An asparagine sits in a surface loop of the target, a TlpA family protein disulfide reductase from Ilumatobacter sp., and three side chains of the starting nanobody are modelled around it.

Target: MAGNALTIDAAAQGPTMVVFLAHSCPHCNAEIPVLIDWMASGGLPEGLQIMGVPTAVSRNAVNYPPDEWLAGRGWPWPVLVDESSGDGGAGTAAEAFGATAWPYLVIIGADGLVKVRATGEQTIDELTQLVSAALGT

Starting nanobody: QVKLQESGGGLVQPGGSLRLSCASSVPISNRFDMGWYRQAPGKQRELVAGIDIYGNTNYADSVKGRFTISRDDAKNTVFLQMNSLTTEDTAVYYCNANEKRYYGFTEYWGQGTQVTVSS

Predicted structure:
Amino acid sequence: MAGNALTIDAAAQGPTMVVFLAHSCPHCNAEIPVLIDWMASGGLPEGLQIMGVPTAVSRNAVNYPPDEWLAGRGWPWPVLVDESSGDGGAGTAAEAFGATAWPYLVIIGADGLVKVRATGEQTIDELTQLVSAALGT
Amino acid sequence: QVKLQESGGGLVQPGGSLRLSCASSVPISNRFDMGWYRQAPGKQRELVAGIDIYGNTNYADSVKGRFTISRDDAKNTVFLQMNSLTTEDTAVYYCNANEKRYYGFTEYWGQGTQVTVSS
């Protein structure tokens, strides 16, 4: 499951929330327990998949490497590992949104289309609203 | 073009201190996680100390308590204060900048500065 190329097939697996996480980002470290509490409280809709995508990986930064970081934080969902090209241009969209826009989440509908994008820390209520907006419920 | 220039290396006796500096040709604030690496002859390059864009630091076990990394973003400079040096600290020390990106990876290296600890 982990280690797949960054390809999300929501038509095959249903609607999917993709959470982009930077291991050294304080907001990501704050959001992981919120996501886990959301799941534990029964707030996670049936059929919604969640996947984590480590980004902004840096040996110079705290909490490296990201796989040990997520395991240590109790991340319970699949993690997609993107093989970096190593080129400096791969982050054009991230550059347009700024390097400080983590965590970043995207909800992809079962039709394969992006329904929702959100940046920053989300509360349980905000997560619920984002999913409702994305899924039409 | 990003250029990193190290300075402050040299010859020092065991127990002595040195302060390394790394000047960046471009702003480092909110852009680079900075690090100091070292490579002794016949060994692989290893991380000595890192400092991220948030100011959080991390250290190799072998230097913890003796070395301090800091950054002065206004001057685009990163420092490594090295205290209680031993012959095991002899190496070429390199400055590294890792650019924060949403996807992908970009890093820059300095040319290195020699630190020699010899009795």
């Amino acid at each position: 499951m982990a280690g797949n190329a960054l390809t999300i097939d929501a038509a095959a697996q249903g609607p999917t929330m993709v959470v982009f996480l930077a291991h050294s980002c304080p907001h990501c470290n704050a959001e992981i327990p919120v996501l886990i509490d959301w799941m534990a409280s029964g707030g996670l809709p049936e059929g919604l998949q969640i996947m984590g995508v480590p980004t902004a990986v840096s040996r110079n930064a705290v909490n490296y490497p990201p796989d040990e970081w997520l395991a240590g934080r109790g991340w319970p969902w699949p993690v997609l590992v993107d093989e970096s090209s190593g080129d400096g241009g791969a982050g054009t969209a991230a550059e347009a949104f700024g390097a400080t826009a983590w965590p970043y989440l995207v909800i992809i509908g079962a039709d394969g289309l992006v329904k929702v994008r959100a940046t920053g820390e989300q509360t349980i209520d905000e997560l619920t609203q984002l999913v409702s907006a994305a899924l039409g419920t | 073009q990003v250029k990193l220039q190290e300075s402050g290396g040299g010859l020092v006796q065991p127990g002595g201190s040195l302060r390394l500096s790394c000047a960046s040709s471009v702003p480092i604030s909110n852009r680079f996680d900075m690090g100091w690496y070292r490579q002794a002859p016949g060994k692989q390059r290893e991380l000595v100390a890192g400092i991220d864009i948030y100011g959080n630091t991390n250290y190799a076990d072998s230097v913890k308590g003796r070395f301090t990394i800091s950054r002065d973003d206004a001057k685009n400079t990163v420092f490594l204060q090295m205290n209680s040096l031993t012959t095991e600290d002899t190496a070429v020390y390199y400055c590294n900048a890792n650019e924060k990106r949403y996807y992908g990876f970009t890093e820059y290296w300095g040319q290195g500065t020699q630190v020699t600890v010899s009795s």

All structures and outcomes here are computed predictions, untested by experiment. Numbering runs sequentially along each chain and follows no antibody scheme. Every edit is to the binder, and each design is compared with the parent, the best design so far.

## Design 1: N98D/Y102H

In CDR3, binder Asn98 rests against target Ser58, and Tyr102 against target Ala94 and Trp102. N98D/Y102H — predicted call: no real difference.

Asp98 hydrogen-bonds to target Ser58 and the Arg59 backbone. His102 only grazes target Ala56, and binder Arg101 loses its backbone bond to that residue. Gains and losses may cancel, and the parent stays.

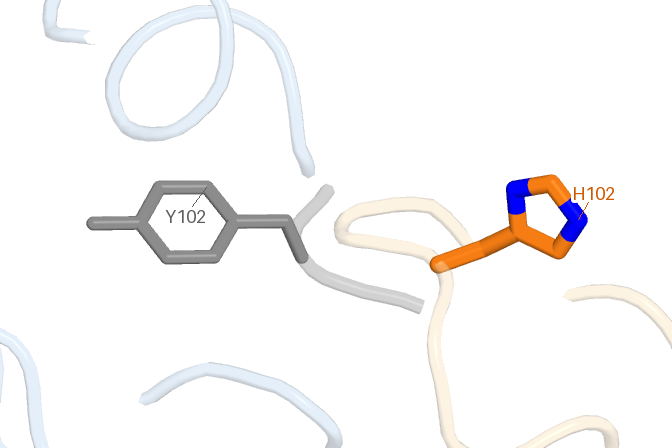
Y102H, with the old side chain gray and the new one orange; target residues, blue in these close-ups, are too distant to be drawn. Only one of the repeated predictions is pictured each time, with dashes for its possible hydrogen bonds; the discussion ignores those that don't recur across predictions.

## Design 2: N96H

Binder Asn96, in CDR3, hydrogen-bonds to target Asn60, the loop asparagine. For predicted binding, N96H is very harmful.

No reliable pose emerges. A bulkier imidazole probably cannot reproduce the amide's bonding geometry. The edit is dropped.

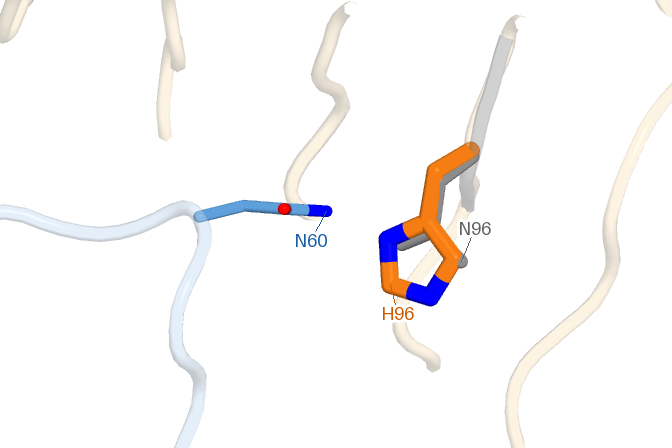
N96H beside target Asn60, overlaid on the parent's pose.

## Design 3: D33T/Y102F

Binder Asp33, in CDR1, packs against and hydrogen-bonds to target Ser58, while its backbone bonds to target Asn60. Binder Tyr102 lies against target Ala94 and Trp102. When D33T/Y102F enters the parent, predicted binding declines sharply.

The complex is too uncertain to read. Threonine removes a carboxylate and phenylalanine a hydroxyl, and this pair alone cannot show which matters. Neither is kept.

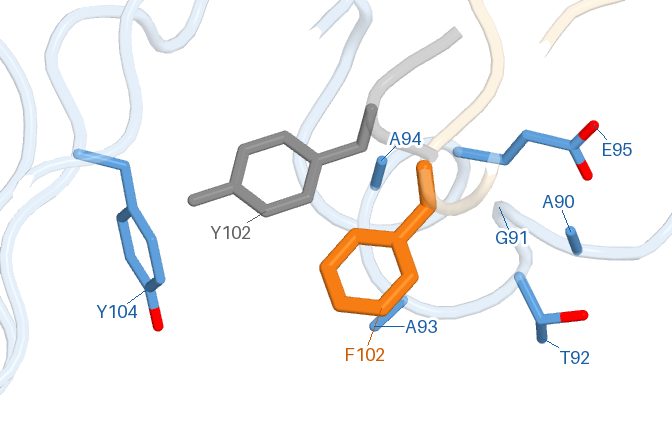
Y102F near target Ala90 through Glu95 and Tyr104, overlaid on the parent's pose.

## Design 4: N56L

Binder Asn56, in CDR2, leans on target Val62. Under N56L, interaction with the target is expected to be disfavoured.

Leucine looks a natural partner for valine, but the binder finds no dependable placement. The site may need a polar amide, and the parent keeps it.

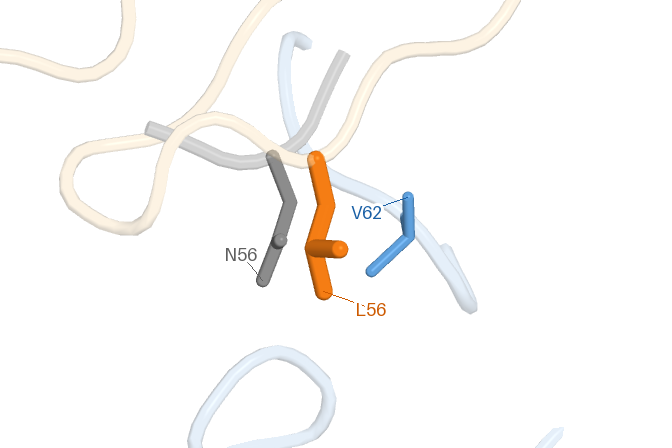
N56L beside target Val62.

## Design 5: Y54M

Binder Tyr54, in CDR2, covers target Ser24, Cys25 and Pro26. In the prediction, Y54M appears to compromise binding severely.

The pose becomes uncertain. Aromatic rings stack well on proline, and flexible methionine probably cannot replace that flat face. Tyr54 stays.

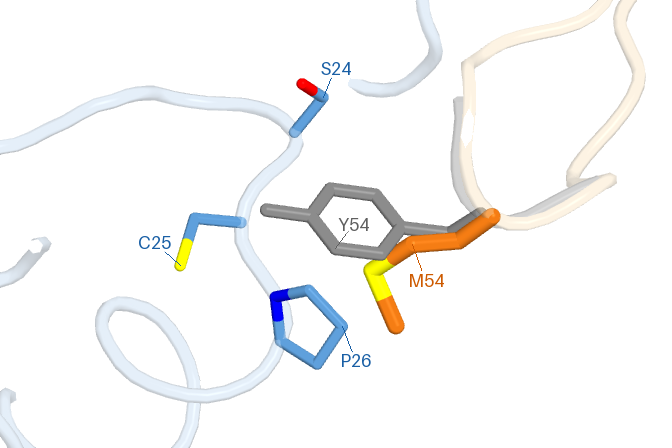
Y54M near target Ser24, Cys25 and Pro26, overlaid on the parent's pose.

## Design 6: N98D/Y102N

The edited residues are again binder Asn98, against target Ser58, and Tyr102, against target Ala94 and Trp102. N98D/Y102N — predicted call: about level.

Asp98 repeats its bonds to target Ser58 and the Arg59 backbone. Asn102 contacts target Glu95 and Trp102, bonds to the Ala99 backbone, and reaches Thr55 through its own backbone. Binder Tyr103 picks up target Thr92, but the bond from binder Arg101 to target Ala56 goes again. The new polar contacts may only repay the cost of shedding water and losing that bond. The parent stands.

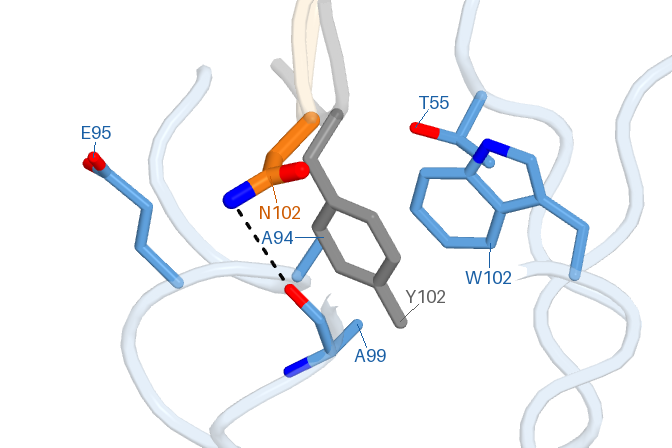
Y102N among target Thr55, Ala94, Glu95, Ala99 and Trp102, with the parent overlaid on the new pose.

## Design 7: R101Y

Binder Arg101, in CDR3, makes a backbone-to-backbone hydrogen bond with target Ala56. For modelled binding, R101Y is harmful.

No trustworthy pose results, and the edit is dropped. Tyrosine could make the same backbone bond, so the contacts do not explain the loss.

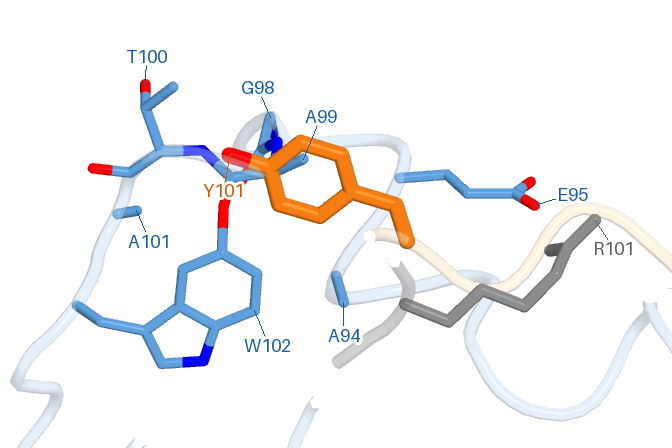
R101Y near target Ala94, Glu95 and Gly98 through Trp102, overlaid on the parent's pose.

## Design 8: G35I

Binder Gly35, in CDR1, only brushes target Asn60. When G35I is introduced, predicted binding declines steeply.

The model cannot place the binder with confidence. A branched side chain likely takes the space that target Asn60 needs, so a faint contact need not mean room to spare. Gly35 stays.

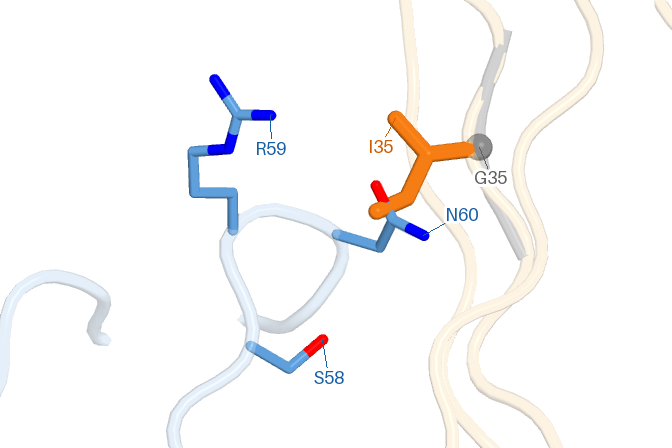
G35I near target Ser58, Arg59 and Asn60, overlaid on the parent's pose.

## Design 9: Y102F

Binder Tyr102, lying against target Ala94 and Trp102, now changes alone. Under Y102F, interaction is expected to be favoured.

Phe102 packs against target Ala99 and Trp102. Without a hydroxyl to satisfy, the ring probably suits this nonpolar patch better. The result also points to D33T as the likely cause of the loss in design 3. This design becomes the parent.

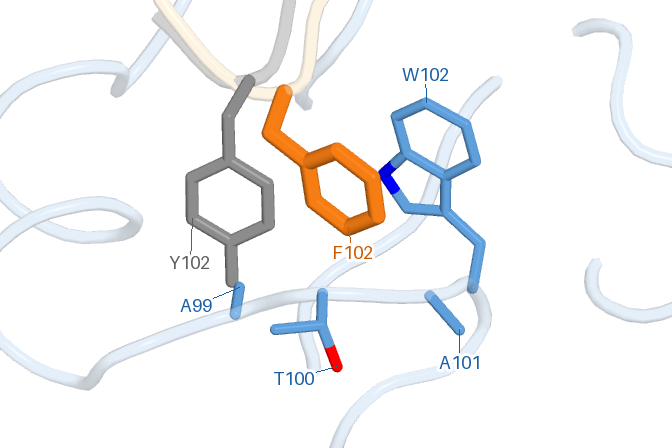
Y102F beside target Ala99, Thr100, Ala101 and Trp102, with the previous parent overlaid on the new pose.

## Design 10: G50N/Y103H

Binder Gly50, in CDR2, lies at the fringe of target Asn60, and Tyr103, in CDR3, rests on target Gly91 and Glu95. As modelled, G50N/Y103H appears to compromise binding badly.

The pose is unresolved. Crowding near target Asn60 is plausible, but so is lost packing from the smaller ring. Both edits are dropped.

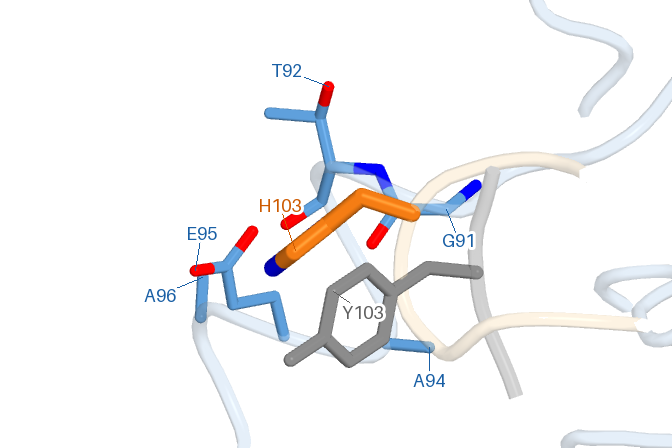
Y103H near target Gly91, Thr92, Ala94, Glu95 and Ala96, overlaid on the parent's pose.

## Design 11: I51V

Binder Ile51, in CDR2, makes only glancing contact with target Asn60. I51V — predicted call: essentially unchanged.

Val51 is just as marginal, suggesting that the missing carbon does little at the interface. The parent keeps Ile51.

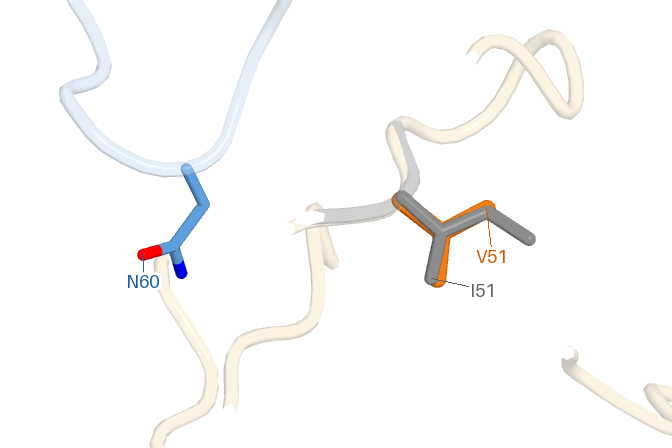
I51V beside target Asn60.

## Design 12: E107I

Binder Glu107, in CDR3, forms a salt bridge with target Arg59. For predicted binding, E107I is highly damaging.

No convincing complex forms. Isoleucine offers neither charge nor hydrogen bonds, probably leaving the arginine without its partner. Glu107 stays.

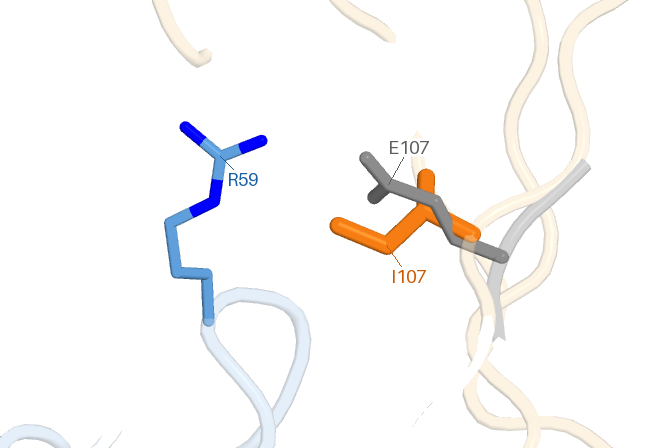
E107I beside target Arg59, overlaid on the parent's pose.

## Design 13: N98W

In the current parent, binder Asn98 both touches and hydrogen-bonds to target Ser58. When N98W is introduced, predicted binding improves.

Trp98 spreads across target Val57, Ser58 and Arg59 and bonds to the Val57 backbone. Binder Tyr37 gains a hydrogen bond to target Arg59. Binder Lys100 trades its bond to target Ser24 for packing on Ser58, which binder Asp33 gives up. The indole probably helps by covering more of the loop while still donating a hydrogen bond. This is the new parent.

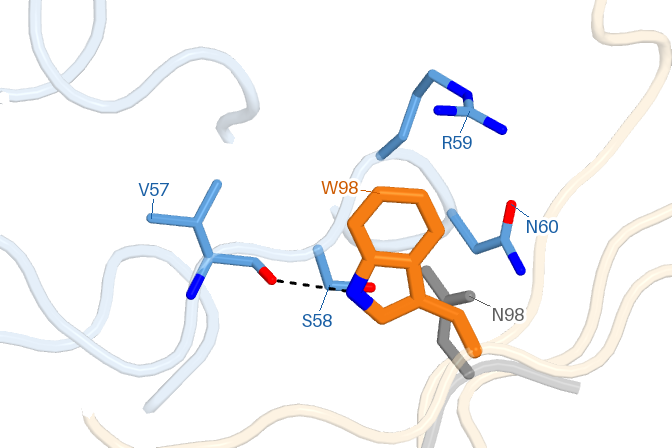
N98W against target Val57, Ser58, Arg59 and Asn60.

## Design 14: G50R/Y103Q

Binder Gly50 skims target Asn60, and Tyr103 now only grazes target Ser85. Under G50R/Y103Q, interaction is expected to be strongly disfavoured.

The binder adopts another pose, with Arg50 making no lasting contact and Gln103 brushing target His27, Thr119 and Gly120. Both designs that enlarge Gly50 fare badly, consistent with crowding, but both also replace Tyr103, so the cause stays open. The pair is discarded.

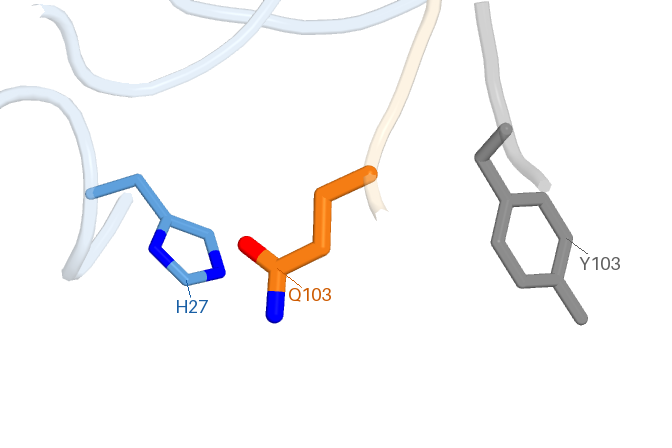
Y103Q near target His27, with the parent overlaid on the new pose.

## Design 15: Y103N/F105R

In CDR3, binder Tyr103 is faintly in contact with target Ser85, and Phe105 has no persistent partner. In the prediction, Y103N/F105R appears to compromise binding.

Arg105 meets target Asp87, while Asn103 just reaches target Glu95. Binder Tyr37 loses its bond to target Arg59, and binder Lys100 leaves target Ala56 and Ser58 to bond with Ser24 again. The two aromatics may help shape CDR3, though their roles are not separated. The parent stands.

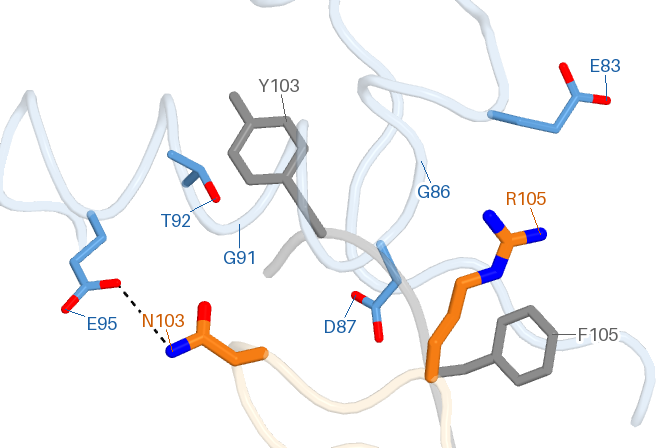
Y103N/F105R near target Glu83, Gly86, Asp87, Gly91, Thr92 and Glu95, with the parent overlaid on the new pose.

## Design 16: D52S/K100A

Binder Asp52, in CDR2, sits against target Ala61, and Lys100, in CDR3, lies along target Ala56, Val57 and Ser58. D52S/K100A — predicted call: better.

Ser52 lightly touches target Ser24 and Ala61, and Ala100 keeps only target Ala56. Binder Asn56 gains a bond to the target Ser24 backbone, binder Asn58 packs on target Val62, and binder Asp33 regains its packing on target Ser58. Trp98 loses its packing on target Val57. Smaller, uncharged side chains may let their neighbours settle closer, but neither edit can be credited alone. Both are kept.

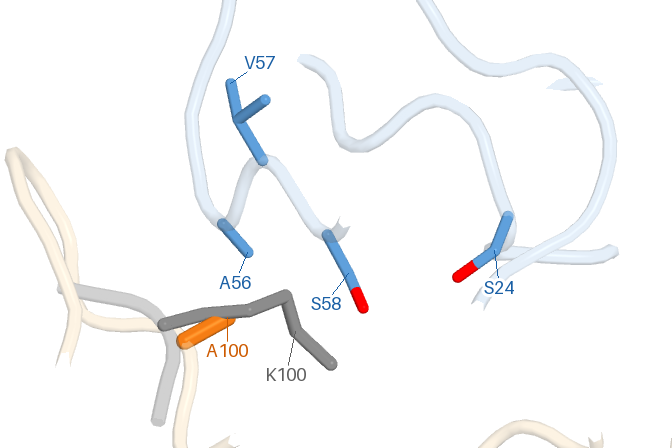
K100A beside target Ser24, Ala56, Val57 and Ser58.

## What the target wants

The best design carries D52S/N98W/K100A/Y102F. It is predicted to bind far better than the start, with a confidently modelled interface.

Final nanobody: QVKLQESGGGLVQPGGSLRLSCASSVPISNRFDMGWYRQAPGKQRELVAGISIYGNTNYADSVKGRFTISRDDAKNTVFLQMNSLTTEDTAVYYCNAWEARFYGFTEYWGQGTQVTVSS

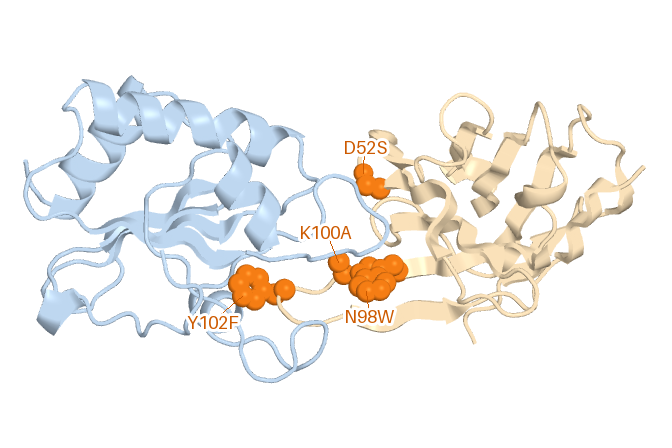
The final complex, with the target pale blue, the binder pale orange and the changed side chains as orange spheres.

The predictions favor a polar network around target Ser58, Arg59 and Asn60. Binder Asp33 bonds to Ser58 and, through its backbone, to Asn60. Binder Asn96 bonds to Asn60, framework Tyr37 to both Arg59 and Asn60, and Glu107 pairs with the charge of Arg59.

Around this network they favor aromatic rings: binder Tyr54 over target Ser24 through Pro26, Trp98 along the loop, and Phe102, which ends up against target Phe20, Thr55, Ala94 and Trp102. The backbones of binder Arg101 and Phe102 bond to target Ala56. Binder position 56 is better served by asparagine than leucine, and small residues at 52 and 100 are favored as a pair.

The predictions argue against bulk at binder positions 35 and 96, tyrosine at 101, and loss of the ring at 54 or the acid at 107, and probably the acid at 33. Enlarging Gly50 or replacing Tyr103, which finally rests on target Asp82, also looks risky, though neither is tested alone.